Scientist: An arginine on the target, a bacterial GYD domain-containing protein, meets both acidic and aromatic side chains of an 87-residue minibinder.

The target sequence is: MPTYCMLINFTDQGIRTIRDGGKRIDAGRELAKSLGLTLDKLDLCMGPYDVLVHMTAPNDEAVAKFVLALASRGNVRTTTMKTFSEQEYRKMLAELPPA

The binder starts as: SLSPEERRVRELIAKLGIPDEEASEEERESLRRLLELAERAYVGGDPEAAEEFMRLADEIAARHPRFDPDVLFFLAIALAIEQAEER

Predicted structure:
């Protein structure tokens, strides 16, 4: 299954209500599960982003639906990237045409 | 045994972390309406239901401060999708 990385920043609204963050994470996992996603890793970050999430999803549409539902509440802004593992990357390199 | 609708309301109460006996009838009715709208919006594709659903989550949280409106929003969608898939 394809994998993705989502970088999250709290909005002003999101940080003001941060005490509810744990319950929101739990509810977000339930939503992700219903859309066929698995949140493989979720970390709080220091720096230009606030949360890092690694996800496995069946397709791009499932990720887009999750991002739209998550962001529609106004607590976060997201930046999402499709990722390939090192193993997948090495396989792509090996399949390039000869020089 | 409980109707499918009553089971969903009790499941939502449990996911909200509330003992079933502590949920008032007013709260149950509010959550029932929320789940009905979530199903119409996200399973039925009804755009008017989607607009009402977004407003109702905020209205419930305003009336019942122990409910977080985002938690209500996410859980209601999740339960609606799961119920549709169980059919």
């Amino acid at each position: 299954m394809p994998t993705y990385c989502m970088l999250i920043n709290f909005t002003d609204q999101g940080i003001r209500t941060i005490r509810d963050g744990g319950k929101r994470i739990d509810a977000g996992r339930e939503l992700a599960k219903s859309l066929g996603l698995t949140l493989d890793k979720l970390d709080l970050c220091m720096g230009p982003y606030d949360v890092l999430v690694h996800m496995t999803a069946p397709n791009d549409e499932a990720v887009a639906k999750f991002v739209l539902a998550l962001a529609s509440r106004g607590n976060v802004r997201t930046t999402t990237m499709k990722t390939f593992s090192e193993q997948e990357y090495r396989k792509m390199l090996a399949e390039l045409p000869p020089a | 045994s409980l109707s499918p609708e009553e089971r969903r309301v009790r499941e939502l109460i449990a996911k909200l972390g509330i003992p079933d006996e502590e949920a008032s009838e007013e709260e149950r009715e509010s959550l029932r309406r929320l789940l009905e709208l979530a199903e119409r919006a996200y399973v039925g594709g009804d755009p008017e239901a989607a607009e009402e659903f977004m407003r109702l989550a905020d209205e419930i949280a305003a009336r019942h401060p122990r409910f977080d409106p985002d938690v209500l929003f996410f859980l209601a969608i999740a339960l609606a999708i799961e119920q549709a898939e169980e059919r």

How do they fit together?

Colleague: That arginine is R73, which forms salt bridges with binder D58 and D70 and lies against binder F73 and F74. The binder's fourth helix supplies most of the interface, running from target K23 and R24 past A27, E30 and L31 to S34 and L35. All structures and outcomes here are predictions, not measurements, and may be mistaken. Each design is made from, and compared with, the best so far, called the template.

Scientist: What does A78Y do to the binder?

Colleague: It makes binding far less likely, by the model. A78, in the fourth helix, rests against target E30, and with tyrosine there the binder has no reliable placement. The rigid ring may not fit.

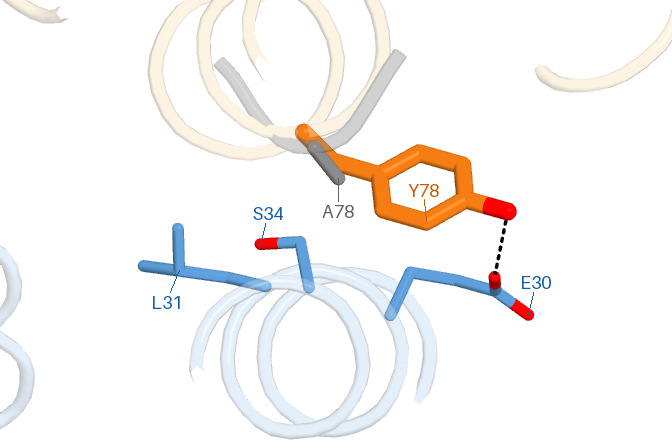
Binder mutation A78Y, with the old side chain gray, the new one orange, and target E30, L31 and S34 blue. The close-ups each come from a single predicted structure, whose polar contacts are dashed; the discussion ignores those that don't recur across predictions.

Scientist: And P69G+I77Q+A78M?

Colleague: The modelled interface holds about level, so the template stays. Binder position 69 still grazes target R73, Q77 keeps the contact with target L31, and M78 reaches target L31 and S34 as well as E30. Position 78 apparently can take a flexible chain, though the added contacts bring no net gain.

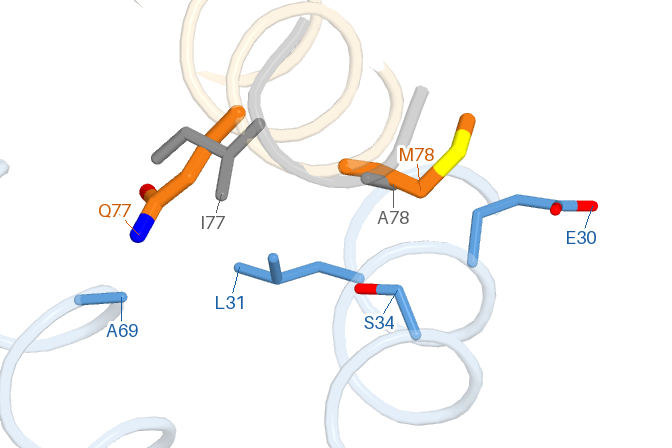
A78M and I77Q beside target E30, L31, S34 and A69.

Scientist: What about E85S?

Colleague: Predicted binding is essentially unchanged, and so is the template. Binder E85, late in the fourth helix, only brushes target S34, and serine makes no lasting contact, so there seems little to lose.

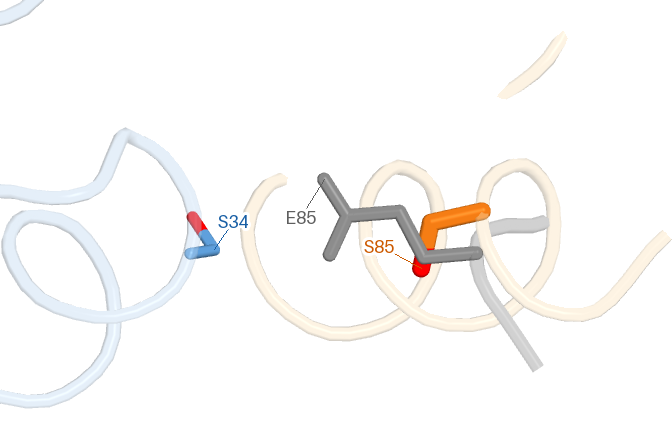
E85S near target S34.

Scientist: How does D68N fare?

Colleague: The modelled interface improves, and this becomes the template. Binder D68, in the loop before the fourth helix, pairs with target R24 but sits close to the equally negative target D20. Neutral asparagine hydrogen-bonds to D20 instead. That relief probably outweighs losing the salt bridges from binder D68 and D70 to R24.

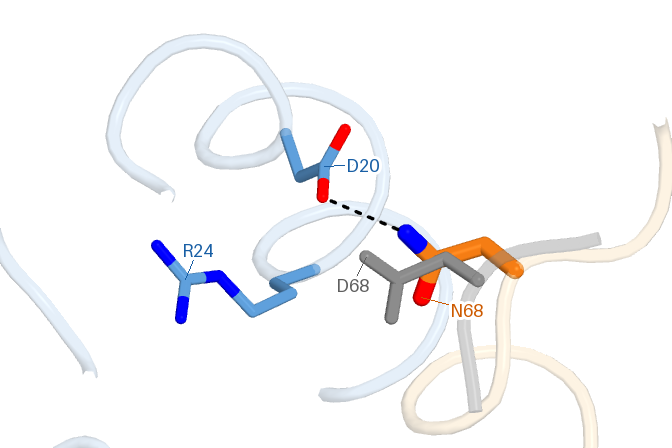
D68N with target D20 and R24.

Scientist: What comes of S1G+I13L+V71S?

Colleague: This design is far less likely to bind, by the model, and finds no dependable pose. Binder S1 and I13 have no steady hold on the target, whereas V71 lies against target K23 and A27. Replacing that nonpolar contact with serine is the likeliest cause, though it is not isolated.

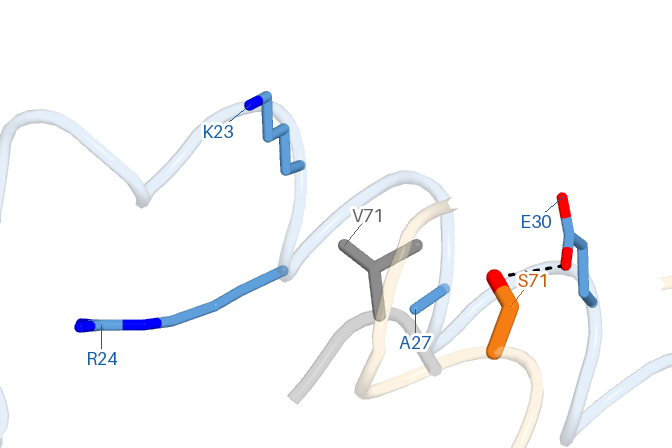
V71S among target K23, R24, A27 and E30.

Scientist: And N68K+P69Q+V71W?

Colleague: The modelled interface deteriorates sharply, leaving no trustworthy arrangement. Lysine replaces the amide bonded to target D20 and may be repelled by target K23 and R24. Tryptophan may overfill valine's space, and losing proline could alter the start of the fourth helix. Their effects cannot be separated.

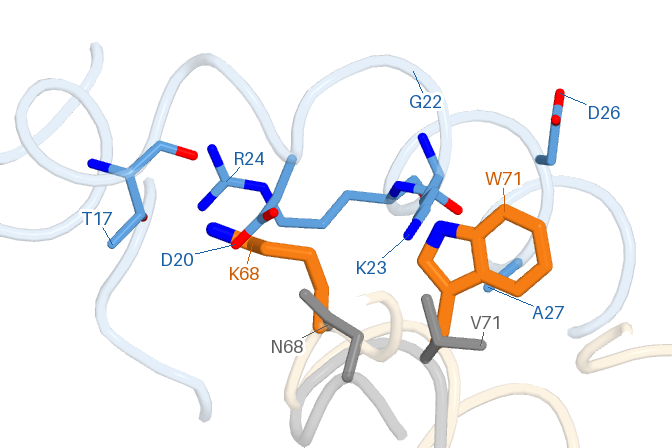
V71W and N68K, laid onto the template's pose, near target D20, K23, R24 and A27.

Scientist: What happens with F73Q?

Colleague: Binding becomes much less likely, by the model. Binder Q73 still touches target R73 and adds a hydrogen bond to it, but binder F74 loses its contact with that arginine. A flat ring probably supports the arginine in a way an amide cannot.

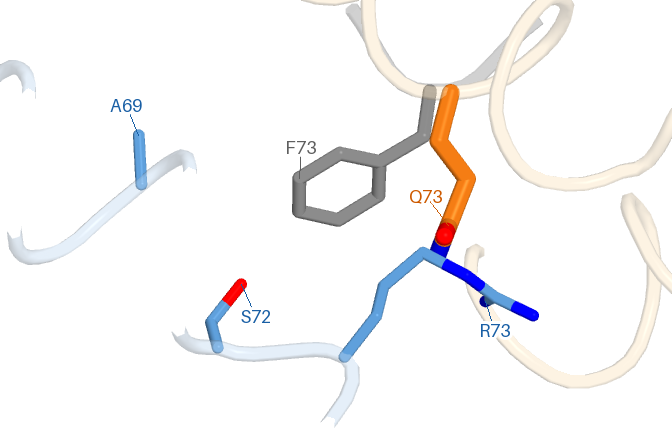
F73Q facing target A69, S72 and R73.

Scientist: How about L75F?

Colleague: The modelled interface deteriorates badly. Binder L75 fits against target A27 and E30, while the phenylalanine version has no settled pose. Both side chains are hydrophobic, which suggests that size or shape matters here.

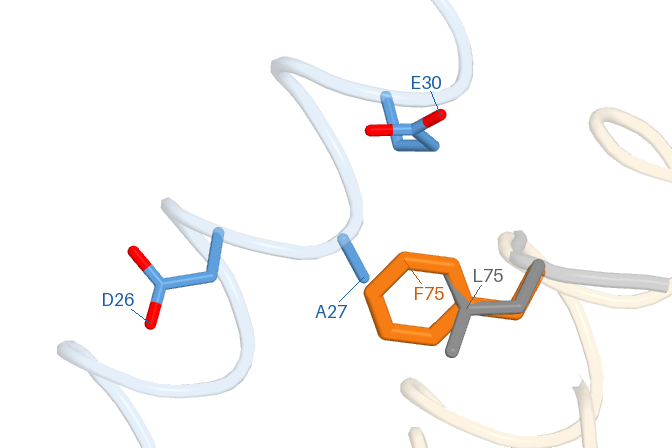
L75F beside target D26, A27 and E30.

Scientist: What does V71S+F74L+A78Y give?

Colleague: A design far less likely to bind, by the model, with no reliable placement. It removes the binder's F74 ring from target A27, L31, L70 and R73, and alters the contacts at 71 and 78. A78Y already does harm alone, so leucine's share is unknown.

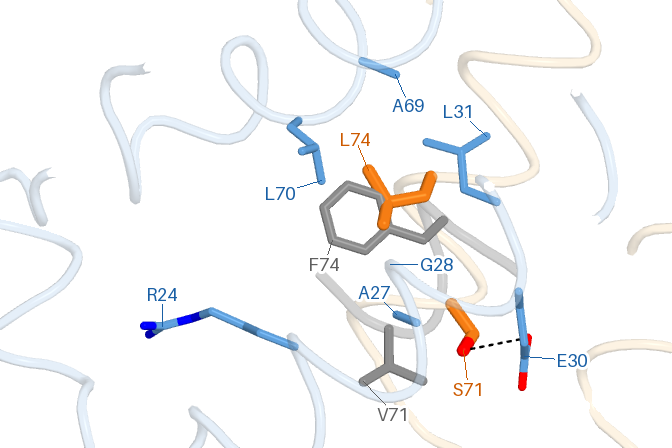
F74L and V71S with target R24, A27, L31 and L70.

Scientist: And L75M?

Colleague: The modelled interface deteriorates greatly. Methionine still meets target A27 and E30, and binder D70 regains its salt bridge to target R24, but binder V71 slips off A27. Leucine's branched shape may help seat its neighbors, although these small shifts hardly explain so large a drop.

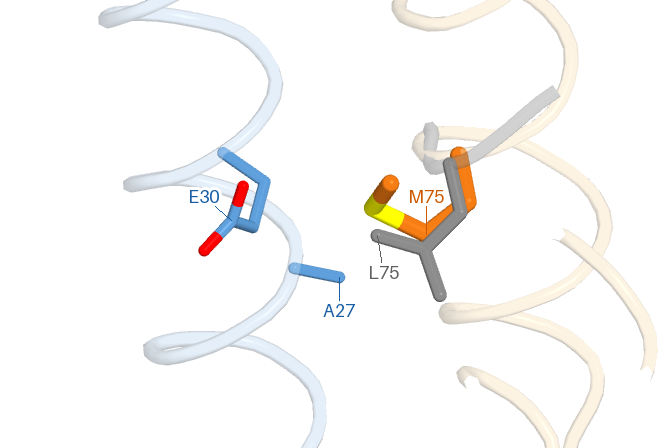
L75M against target A27 and E30.

Scientist: What about D58K+F74I+L75Q?

Colleague: By the model, binding is far less likely, and no convincing pose emerges. Binder D58, in the third helix, pairs with target R73, which lysine would be expected to repel. The other mutations remove a central ring and make the contact with target A27 polar. Any of them could contribute.

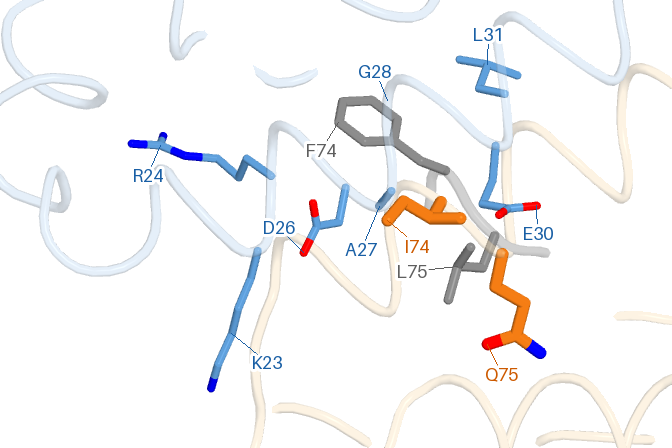
F74I and L75Q, laid onto the template's pose, near target R24, A27, E30 and L31.

Scientist: How does K15R+F73M+E82L turn out?

Colleague: The modelled interface deteriorates severely, and the binder's position becomes uncertain. In the template, K15 in the first helix pairs with target E30, F73 lies on target R73, and E82 sits near E30's like charge. Losing the ring is a plausible cause, given F73Q, but the others may matter too.

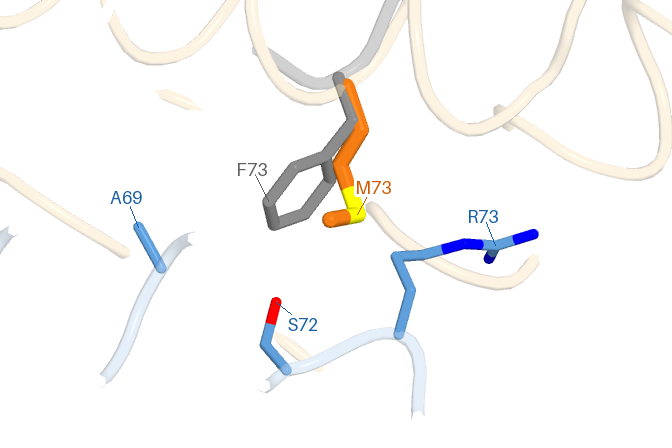
F73M near target A69, S72 and R73.

Scientist: And E25P+F74Y+E85R?

Colleague: This design is more likely to bind, by the model, and all three mutations join D68N in the template. Binder Y74 keeps phenylalanine's contacts and adds a hydrogen bond to the backbone of target L70. The long R85 bonds to the backbone of target S34, which glutamate only brushed. Binder D70 also regains its salt bridge to target R24, while P25, in the second helix, makes no steady contact. The new bonds plausibly help, but no single mutation can take the credit.

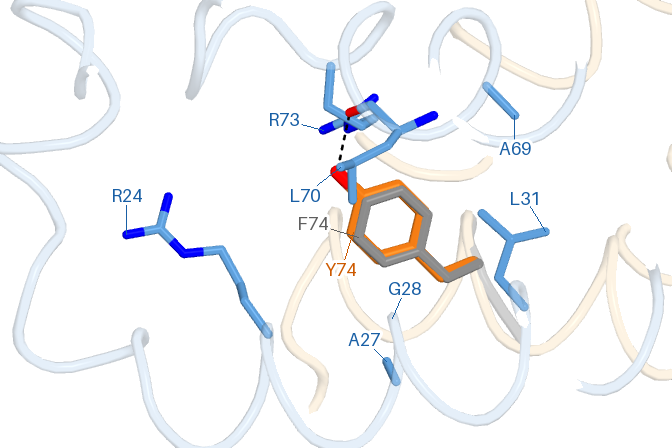
F74Y among target A27, L31, L70 and R73.

Scientist: What follows from K15G+F73Y+E82D?

Colleague: The modelled interface deteriorates steeply. Binder Y73 stays on target R73 and hydrogen-bonds to target S72, but glycine gives up the salt bridge to target E30, and the shorter D82 scarcely reaches target S34. Binder V71 and L75 also leave target A27. Those losses, perhaps with glycine loosening the first helix, seem to outweigh the added bond.

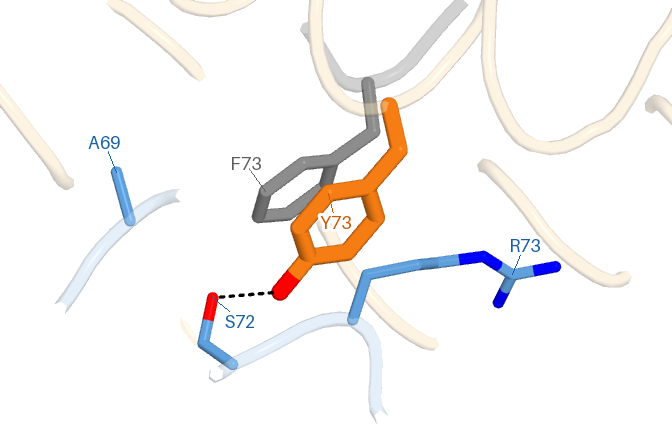
F73Y with target A69, S72 and R73.

Scientist: What about M54D+E82A+Q83L?

Colleague: It is less likely to bind, by the model. Binder M54, in the third helix, skims target S72 and R73, and aspartate forms a salt bridge with R73. A82 sheds the repulsion from target E30 but also the contact with target S34, while position 83 stays off the target. Perhaps another acid offers little to an arginine already paired with binder D58 and D70.

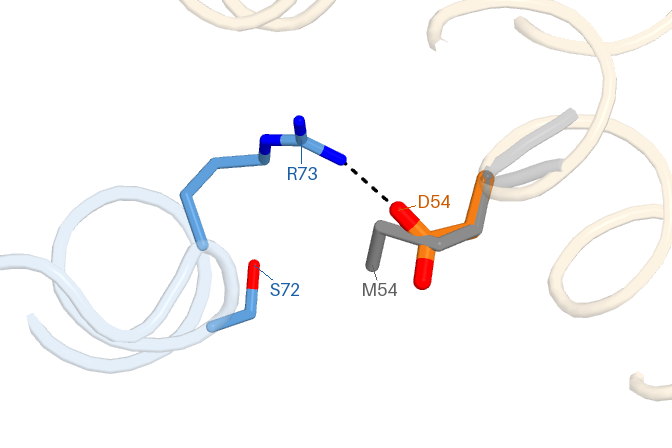
M54D beside target S72 and R73.

Scientist: And M54Q+A78Y+I81S?

Colleague: The modelled interface deteriorates drastically, with no clear pose. Tyrosine again may crowd position 78, and serine removes the hydrophobic bulk that binder I81 sets against target S34 and L35. With A78Y present, neither I81S nor the peripheral M54Q can be judged separately.

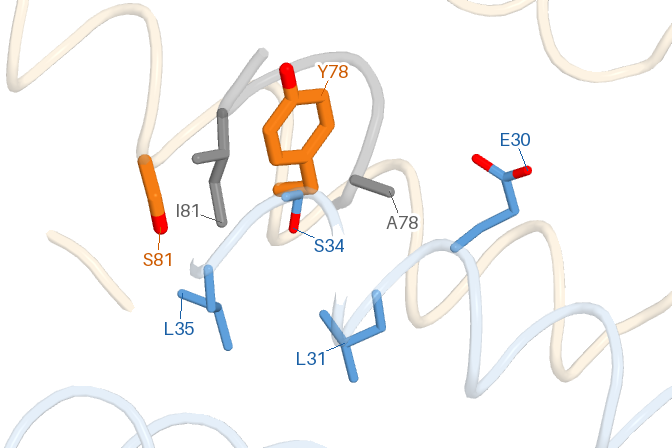
A78Y and I81S along target E30, L31, S34 and L35.

Scientist: How does R8Q+F53L+H64Y do?

Colleague: Binding is more likely, by the model, and the template takes on all three. They lie in the binder's first helix, third helix and a loop, respectively, and none steadily touches the target before or after. The contacts do not explain the gain, though an effect on the binder's own fold is possible.

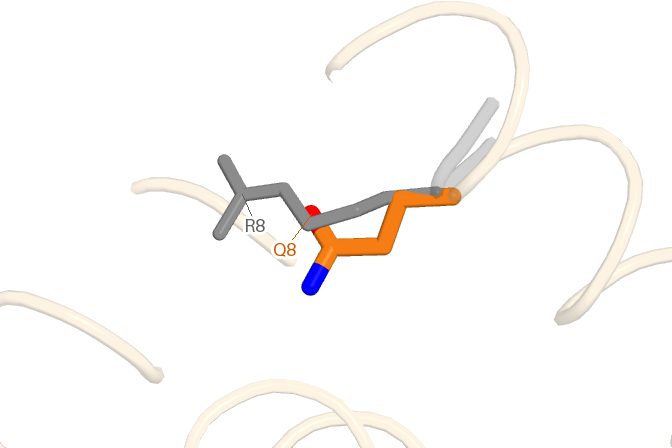
R8Q, with no target residue close enough to be drawn.

Scientist: What does Y74I do?

Colleague: It makes the design far less likely to bind, by the model. Isoleucine still touches target A27 and L31 but loses target L70 and R73, including the backbone hydrogen bond. It appears too short to span the site as the ring does.

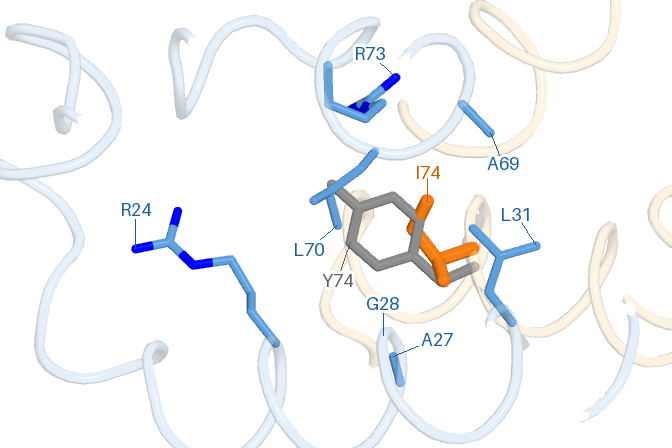
Y74I among target A27, L31, L70 and R73.

Scientist: And D58A?

Colleague: The modelled interface deteriorates heavily. The salt bridge to target R73 disappears, binder M54 loses touch with that arginine, and binder Y74 comes off target L31. The aspartate may hold R73 in a position that supports the surrounding packing.

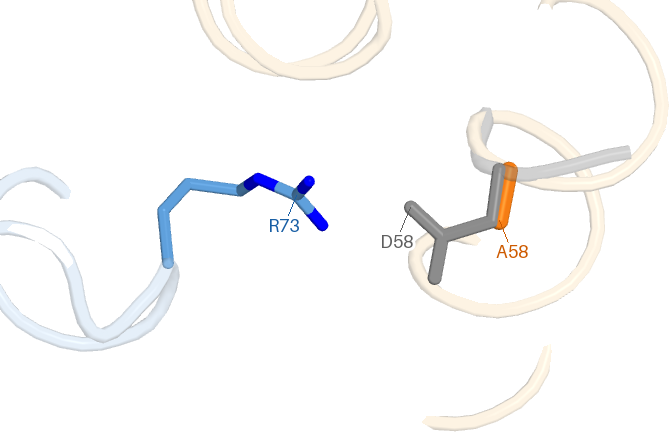
D58A opposite target R73.

Scientist: Which design is best overall?

Colleague: The template carrying R8Q+E25P+F53L+H64Y+D68N+F74Y+E85R. By the model, it is far more likely to bind than the start, and its interface is confidently predicted.

Its sequence is: SLSPEERQVRELIAKLGIPDEEASPEERESLRRLLELAERAYVGGDPEAAEELMRLADEIAARYPRFNPDVLFYLAIALAIEQARER

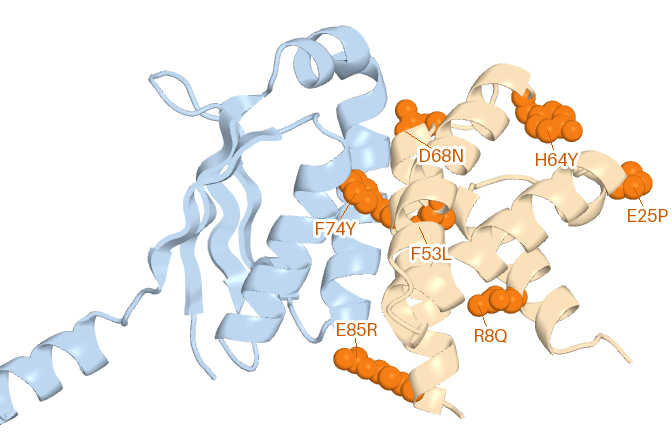
The whole final complex, with the target pale blue, the binder pale orange, and side chains that differ from the start as orange spheres.

Scientist: So what does this target want from a binder?

Colleague: The predictions favor surrounding target R73 with acids and rings: binder D58, F73 and Y74, each costly to replace alone, alongside D70, which is never varied. Tyrosine at 74 spans the nonpolar patch of target A27, L31 and L70 and bonds to its backbone. Along the same binder helix, they favor leucine at 75 and retain nonpolar V71 and I81, while 77 and 78 allow some change. At the edges, they favor a neutral amide at 68 facing target D20. Binder K15 against target E30 and R85 against target S34 also look useful, though that evidence comes from combined mutations.

They argue against tyrosine at 78, phenylalanine or methionine at 75, an acid at 68, losing the acid at 58, and trading the rings at 73 and 74 for smaller side chains, even when the trade adds a hydrogen bond.